The target is a DUF5666 domain-containing protein from Acetobacteraceae: MNRRDNLALLPILAGLAATPAMAQRRGPHGGLLAGSAGHEVELVAETTNVRIYLIDHGRVAAPRAGDTARLAIQEGQANRTVNLAASGDAFVAALDTPIVAGARVVVSGRMPDGHTVQGRFVMP

The starting binder is a nanobody: EVQLVESGGGLVQPGGSLRLSCTASGMISDIILMGWYRQAPGNQRELAATIFSDGFPIYADSVKGRFTISRDKNTVYLQMNSLKPEDTAVYYCHLLRADGDDFGKLYWGQGTQVTVSS

In silico complex, binder last:
Amino acid sequence: MNRRDNLALLPILAGLAATPAMAQRRGPHGGLLAGSAGHEVELVAETTNVRIYLIDHGRVAAPRAGDTARLAIQEGQANRTVNLAASGDAFVAALDTPIVAGARVVVSGRMPDGHTVQGRFVMP
Amino acid sequence: EVQLVESGGGLVQPGGSLRLSCTASGMISDIILMGWYRQAPGNQRELAATIFSDGFPIYADSVKGRFTISRDKNTVYLQMNSLKPEDTAVYYCHLLRADGDDFGKLYWGQGTQVTVSS
């Protein structure tokens, strides 16, 4: 087995360093990015707060005033949900407790064009 | 393996009502959300309504105020009032669950046709 076979199989060594661990994409605010072409969401989680940015064809799209988004967080067997309110260019909420590493997070919300969007994340 | 069975589609005149239902069977623990996508001829599939496990609903603008999503255990309902020809589509039930290795796996039904026409 040599390096050339691995190049045919996409490696330097494992050249595969980017493949299977499903490296989550990063958004323009350094958060986790998920979604499909043209309608993406970025999750920025801090110790005491969380922000969701809507991304419309690569550009940050401010939520409409008065809109909300919903975040579902699974931490082991425990589940909790957080309601996020539109504030400026993001949906925001305070966190009672930080989101732990390994948590599975789902968000759903409404784009300013009226379509809904969902994102799925695994917290680093 | 989760199976989704939809019902309640049909032909209705503008201004009429229909009630869709979808029941999840199989491995039914740890449901994060259920909901309804729809696809009109020539269009992309769009998420019309979603309901989280705690009962919180989210609607697309195109249906807000006319459609009501609700959930009872493993069954999700979509009450569709004041139907318009633009609501003509195949409606697909969807489910997202927090299953270990399958986190975030999206499950789909076969779809039920809704036709709004005079």

Numbering runs sequentially along each chain, not by an antibody scheme. The site is mostly β-strand, with target A72, V106 and S108 forming a patch of small side chains among arginines R70, R104, R110 and R120. All structures and effects on binding here are a model's predictions, presumably reasonable but never measured.

## Candidate 1: L106F

The L106F variant is predicted to bind less avidly than the starting design. This CDR3 leucine only grazes target R120, and the variant has no reliable pose, so the contacts do not explain the loss.

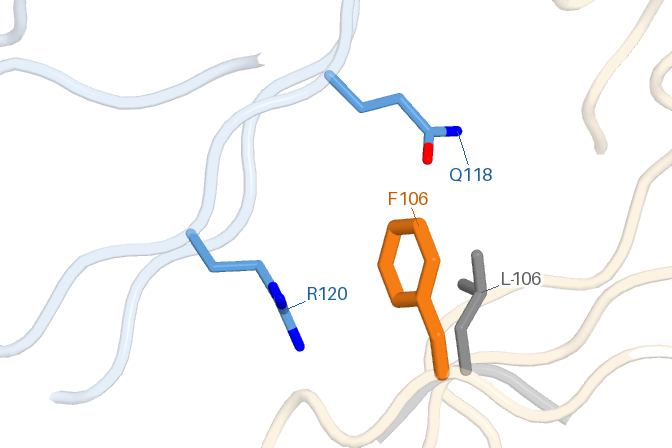
L106F beside target Q118 and R120, with the old side chain gray, the new one orange and target residues blue. Each close-up shows one of several predicted models, with close polar atoms joined by dashes; the text goes by what most predictions agree on, which may be fewer bonds.

## Candidate 2: I58T, A98G, G100D

The binder bearing I58T, A98G and G100D is predicted to underperform the starting design. Binder I58 rests on target S108 and G109, A98 lies against target Q74, and the G100 backbone hydrogen-bonds to target R104. Lost packing or restricted loop geometry could be responsible.

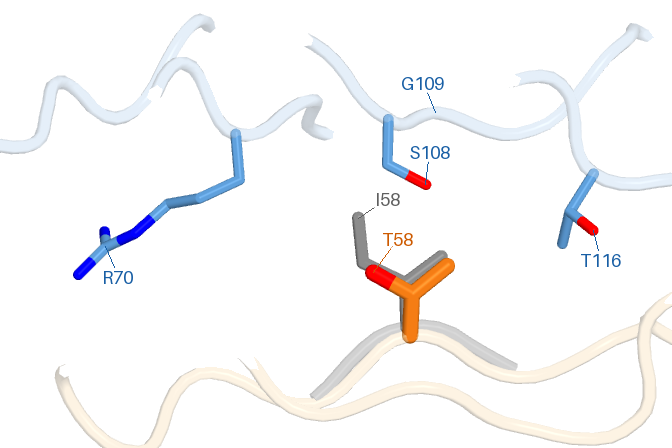
I58T laid onto the earlier pose, near target S108, G109 and T116.

## Candidate 3: F56A, I58F, R97E, D101S

Predicted affinity falls sharply with F56A, I58F, R97E and D101S. In CDR2, alanine removes the ring covering target R70 and N83, while phenylalanine adds bulk over target S108. Binder R97 and D101 have no steady contacts, so CDR2 is the likelier cause.

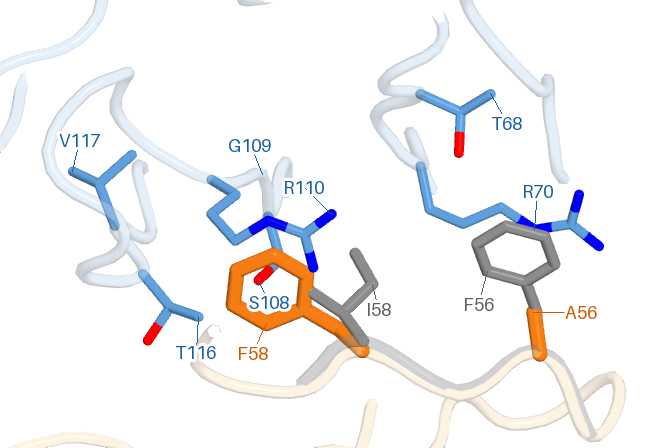
I58F and F56A laid onto the earlier pose, near target R70, S108 and R110.

## Candidate 4: L106Q

The L106Q variant is predicted to bind less tightly than the starting design. Glutamine could in principle hydrogen-bond to target R120, but no dependable pose emerges. Since aromatic and polar replacements both lose ground, leucine may help support CDR3 itself.

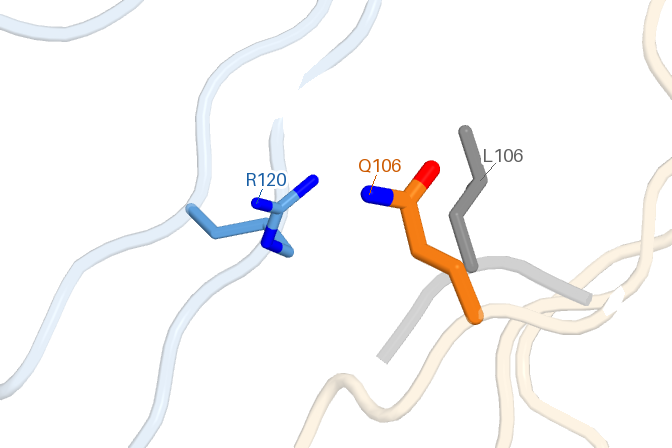
L106Q beside target R120.

## Candidate 5: I58F

The binder bearing I58F alone is expected to fall short of the starting design. Its placement is uncertain, but a rigid ring may fit poorly where isoleucine meets target S108 and G109.

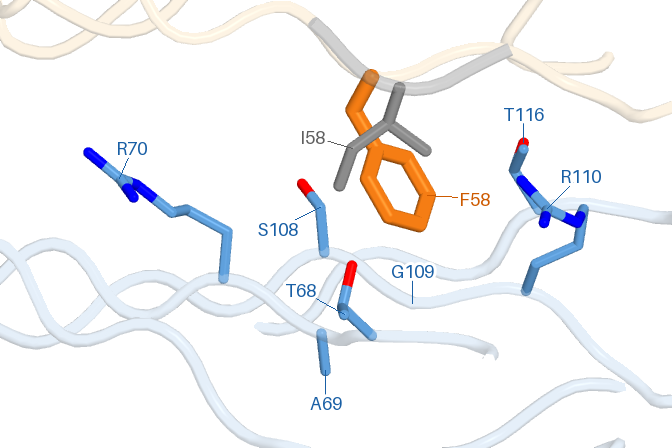
I58F near target R70, S108, G109 and R110.

## Candidate 6: F56Q

Predicted affinity for the F56Q variant drops steeply. Phenylalanine offers target R70 and N83 a broad, flat face, whereas the glutamine variant cannot be placed confidently. Rings pack well against arginine, and a flexible amide is probably a poor replacement.

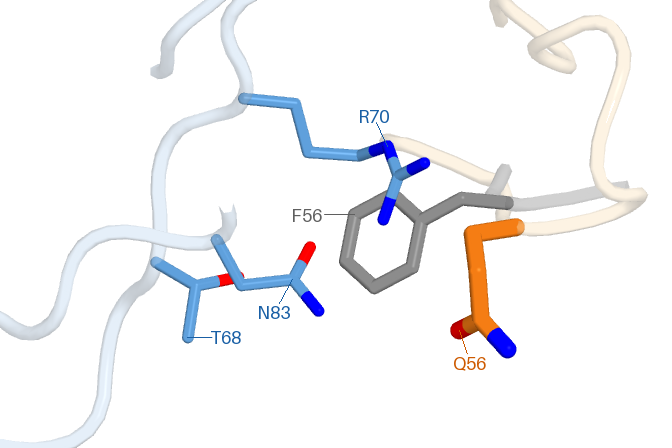
F56Q near target T68, R70 and N83.

## Candidate 7: H94L

The H94L variant is expected to bind far less avidly than the starting design. Binder H94, at the base of CDR3, merely brushes target Q118, and the variant has no settled pose. So small a contact does not explain so large a loss.

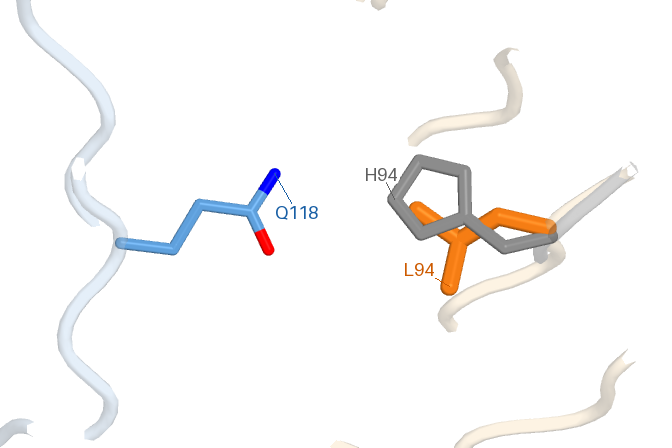
H94L laid onto the earlier pose, beside target Q118.

## Candidate 8: I32F, I58D, H94I, A98S

The binder bearing I32F, I58D, H94I and A98S is predicted to outperform the starting design, and becomes the best design so far. In CDR1, I32 reaches only target V106, whereas F32 spans two target strands, R70 to A72 and V106 to S108. Their small side chains seem to leave room for a ring. Binder D58 trades nonpolar packing for a salt bridge to target R110 and a hydrogen bond to T116. Binder S98 leaves target Q74 for a backbone hydrogen bond to N79, while binder I94 makes no steady contact.

The pose also shifts. CDR3 gains contacts with target A72, Q74 and R104, while binder L47 and D54 lose hydrogen bonds and F52 leaves target A72. No single substitution can take the credit, and all four carry forward.

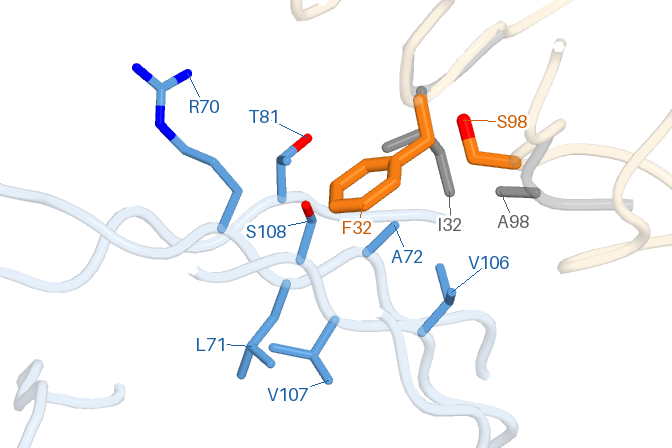
I32F and A98S near target R70, A72, T81 and V106, with the old binder laid onto the new pose.

## Candidate 9: D30E, F32Y, F52Y, L96Q

Predicted affinity with D30E, F32Y, F52Y and L96Q falls far below that of candidate 8. Binder D30 only skims target N79, but the other three substitutions put polar groups into the packing around target V106 and S108. Burying them may be costly, though there is no reliable pose to confirm it.

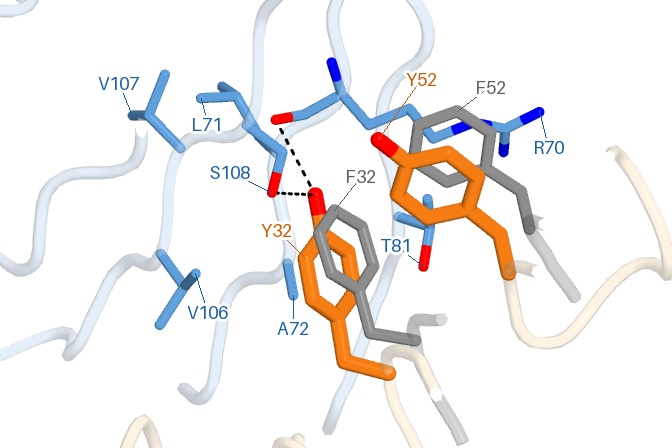
F32Y and F52Y near target R70, A72, V106 and S108.

## Candidate 10: F32I, D58F, S98A, L106N

The variant with F32I, D58F, S98A and L106N is predicted to bind much less avidly than candidate 8. It has no clear pose, and gives up both the broad F32 contact and the charge paired with target R110, either of which could matter.

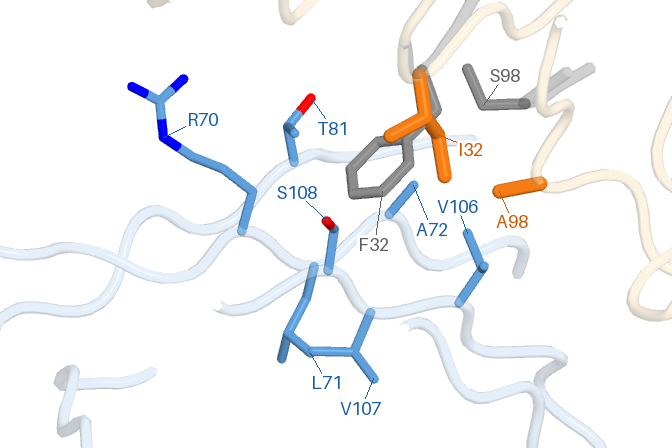
F32I and S98A laid onto the earlier pose, near target A72, T81 and V106.

## Candidate 11: F56H, I94H, D101E

The binder bearing F56H, I94H and D101E is expected to outperform candidate 8, and is carried forward. H56 keeps a flat ring against target R70, the restored H94 brushes target Q118, and E101 retains the backbone hydrogen bond to target R104. Glutamate's longer reach may suit that arginine, but the contacts change too little to assign the gain.

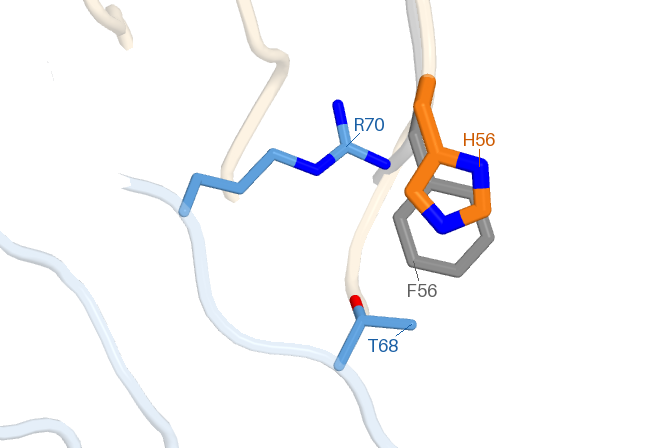
F56H beside target T68 and R70.

## Candidate 12: L33F, H56Y, S98G, G100D

Predicted affinity with L33F, H56Y, S98G and G100D drops steeply from candidate 11. Binder positions 33 and 56 grow bulkier beside target S108 and R70, and the glycine whose backbone bonds to target Q74 and R104 is replaced. With the pose unresolved, crowding and a distorted CDR3 turn are both plausible.

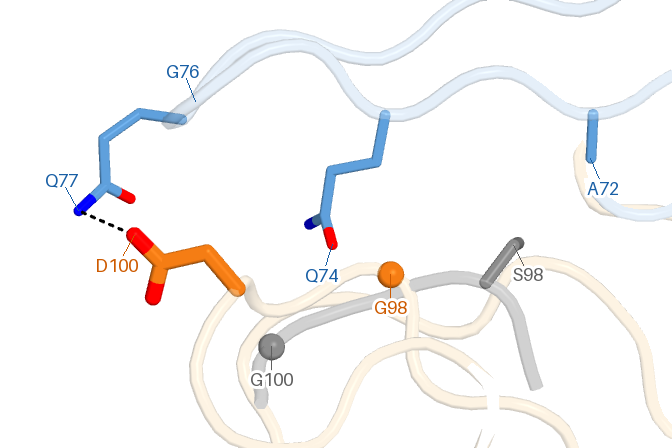
G100D and S98G near target A72, Q74, G76 and Q77.

## Candidate 13: F32I, D58T, S98G, G100D

The variant with F32I, D58T, S98G and G100D is expected to bind far less tightly than candidate 11. It cannot be placed reliably. Losing the F32 ring, the salt bridge to target R110 and the flexibility of binder G100 could each contribute.

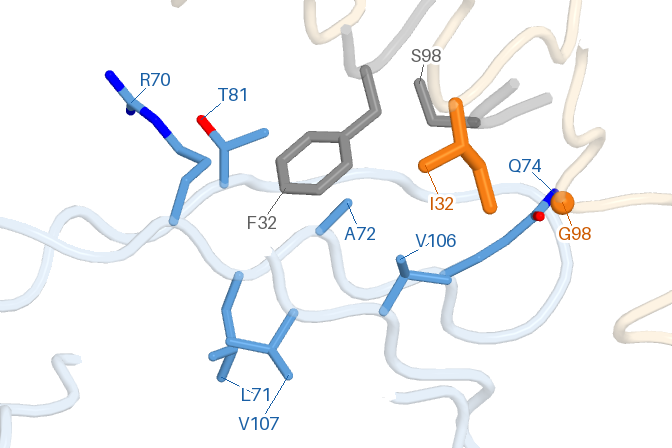
F32I and S98G near target R70, A72, Q74 and V106.

## Candidate 14: D58W, F103Q, G104Y

The binder bearing D58W, F103Q and G104Y is predicted to trail candidate 11 by a wide margin. Binder F103 covers target A72 to Q74 and R104 to V106, which glutamine is unlikely to match. Tryptophan cannot form the salt bridge to target R110, and tyrosine may crowd the backbone's approach to target R120. No convincing pose remains.

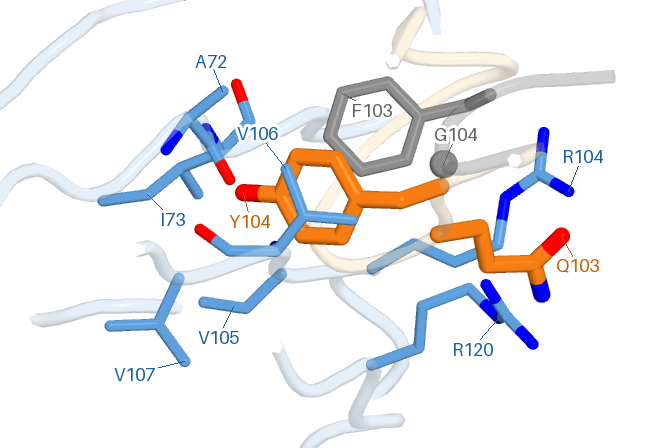
F103Q and G104Y laid onto the earlier pose, near target A72, R104, V106 and R120.

## Candidate 15: L96V

Predicted affinity for the L96V variant rises over candidate 11, making it the best design so far. Leucine in CDR3 presses on target V106, whereas valine only grazes V106 and Q118, and binder G104 loses its hydrogen bond to target R120. These lighter contacts do not explain the gain; perhaps the shorter side chain lets neighboring rings settle better.

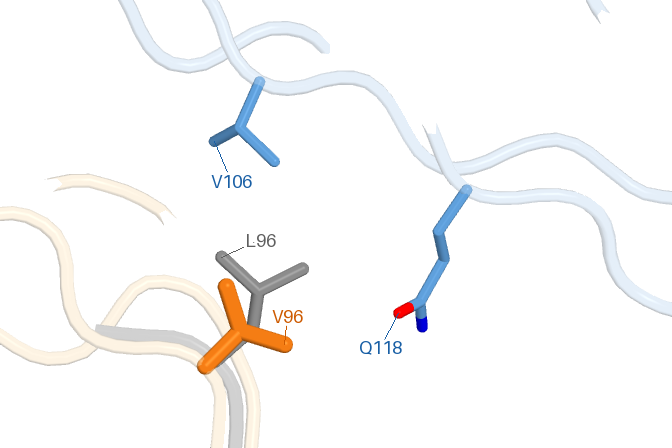
L96V beside target V106 and Q118.

## Candidate 16: D30T, L33S, Y59G, G104S

The variant with D30T, L33S, Y59G and G104S is predicted to bind much less avidly than candidate 15. Binder Y59 makes a backbone hydrogen bond to target R110, and the other three touch the target only lightly. The new pose is uncertain, and the damage may lie in loop shape.

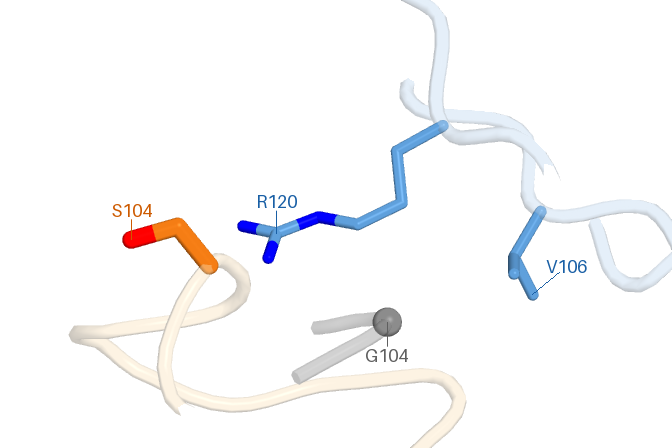
G104S laid onto the earlier pose, near target V106 and R120.

## Candidate 17: D30S, F32L, F52W

The binder bearing D30S, F32L and F52W is expected to fare far worse than candidate 15. L32 keeps only target A72 and V106 from the phenylalanine's footprint, W52 meets the same target R70 and S108 as before, and S30 has no steady contact. Binder D58 also loses its salt bridge to target R110. Reduced packing and the broken charge pair probably both contribute.

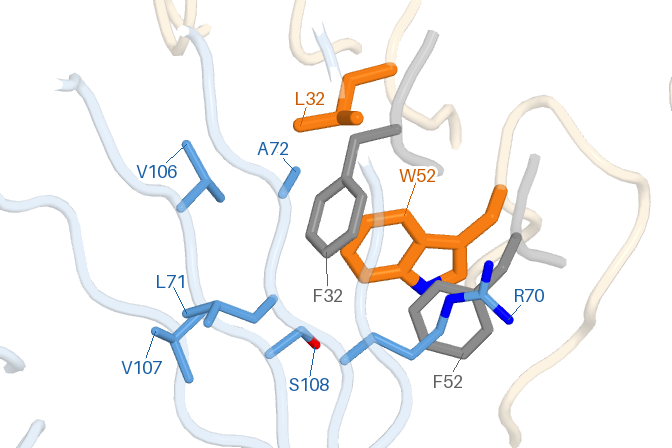
F32L and F52W near target R70, A72, V106 and S108.

## What this target wants

The best design overall is candidate 15: EVQLVESGGGLVQPGGSLRLSCTASGMISDIFLMGWYRQAPGNQRELAATIFSDGHPDYADSVKGRFTISRDKNTVYLQMNSLKPEDTAVYYCHLVRSDGEDFGKLYWGQGTQVTVSS

It carries I32F, F56H, I58D, L96V, A98S and D101E, and is predicted to bind far better than the starting design, with moderate confidence in the modelled interface.

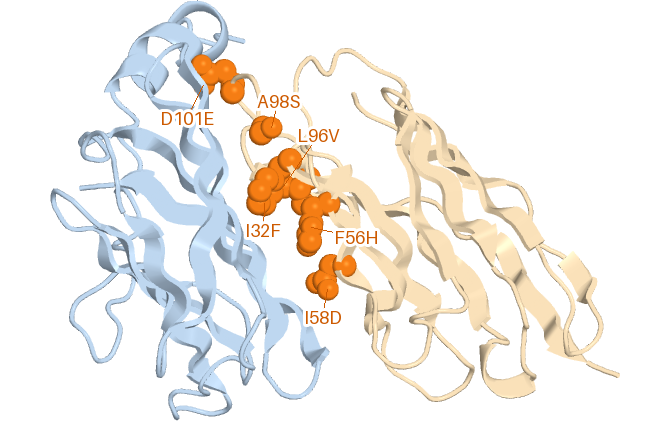
The final complex, with the target pale blue, the binder pale orange and side chains that differ from the start as orange spheres.

The predictions favor phenylalanines at binder positions 32 and 103, covering the strands around target A72 and V106, with the rings of binder F52 and H56 against target R70. Around this core, they favor acidic side chains: binder D54, D58, D61 and E101 pair with target R70, R110, R64 and R104, respectively. Backbone hydrogen bonds from binder Y59, S98, G100 and E101 complete the interface.

Among single substitutions in the binder, the predictions favor valine over leucine at 96, and argue against glutamine at 56, phenylalanine at 58, leucine at 94, and phenylalanine or glutamine at 106. More tentatively, because these changes come only in groups, they disfavor shrinking the core phenylalanines, making them more polar, removing the charge at 58, or replacing binder G100 and G104.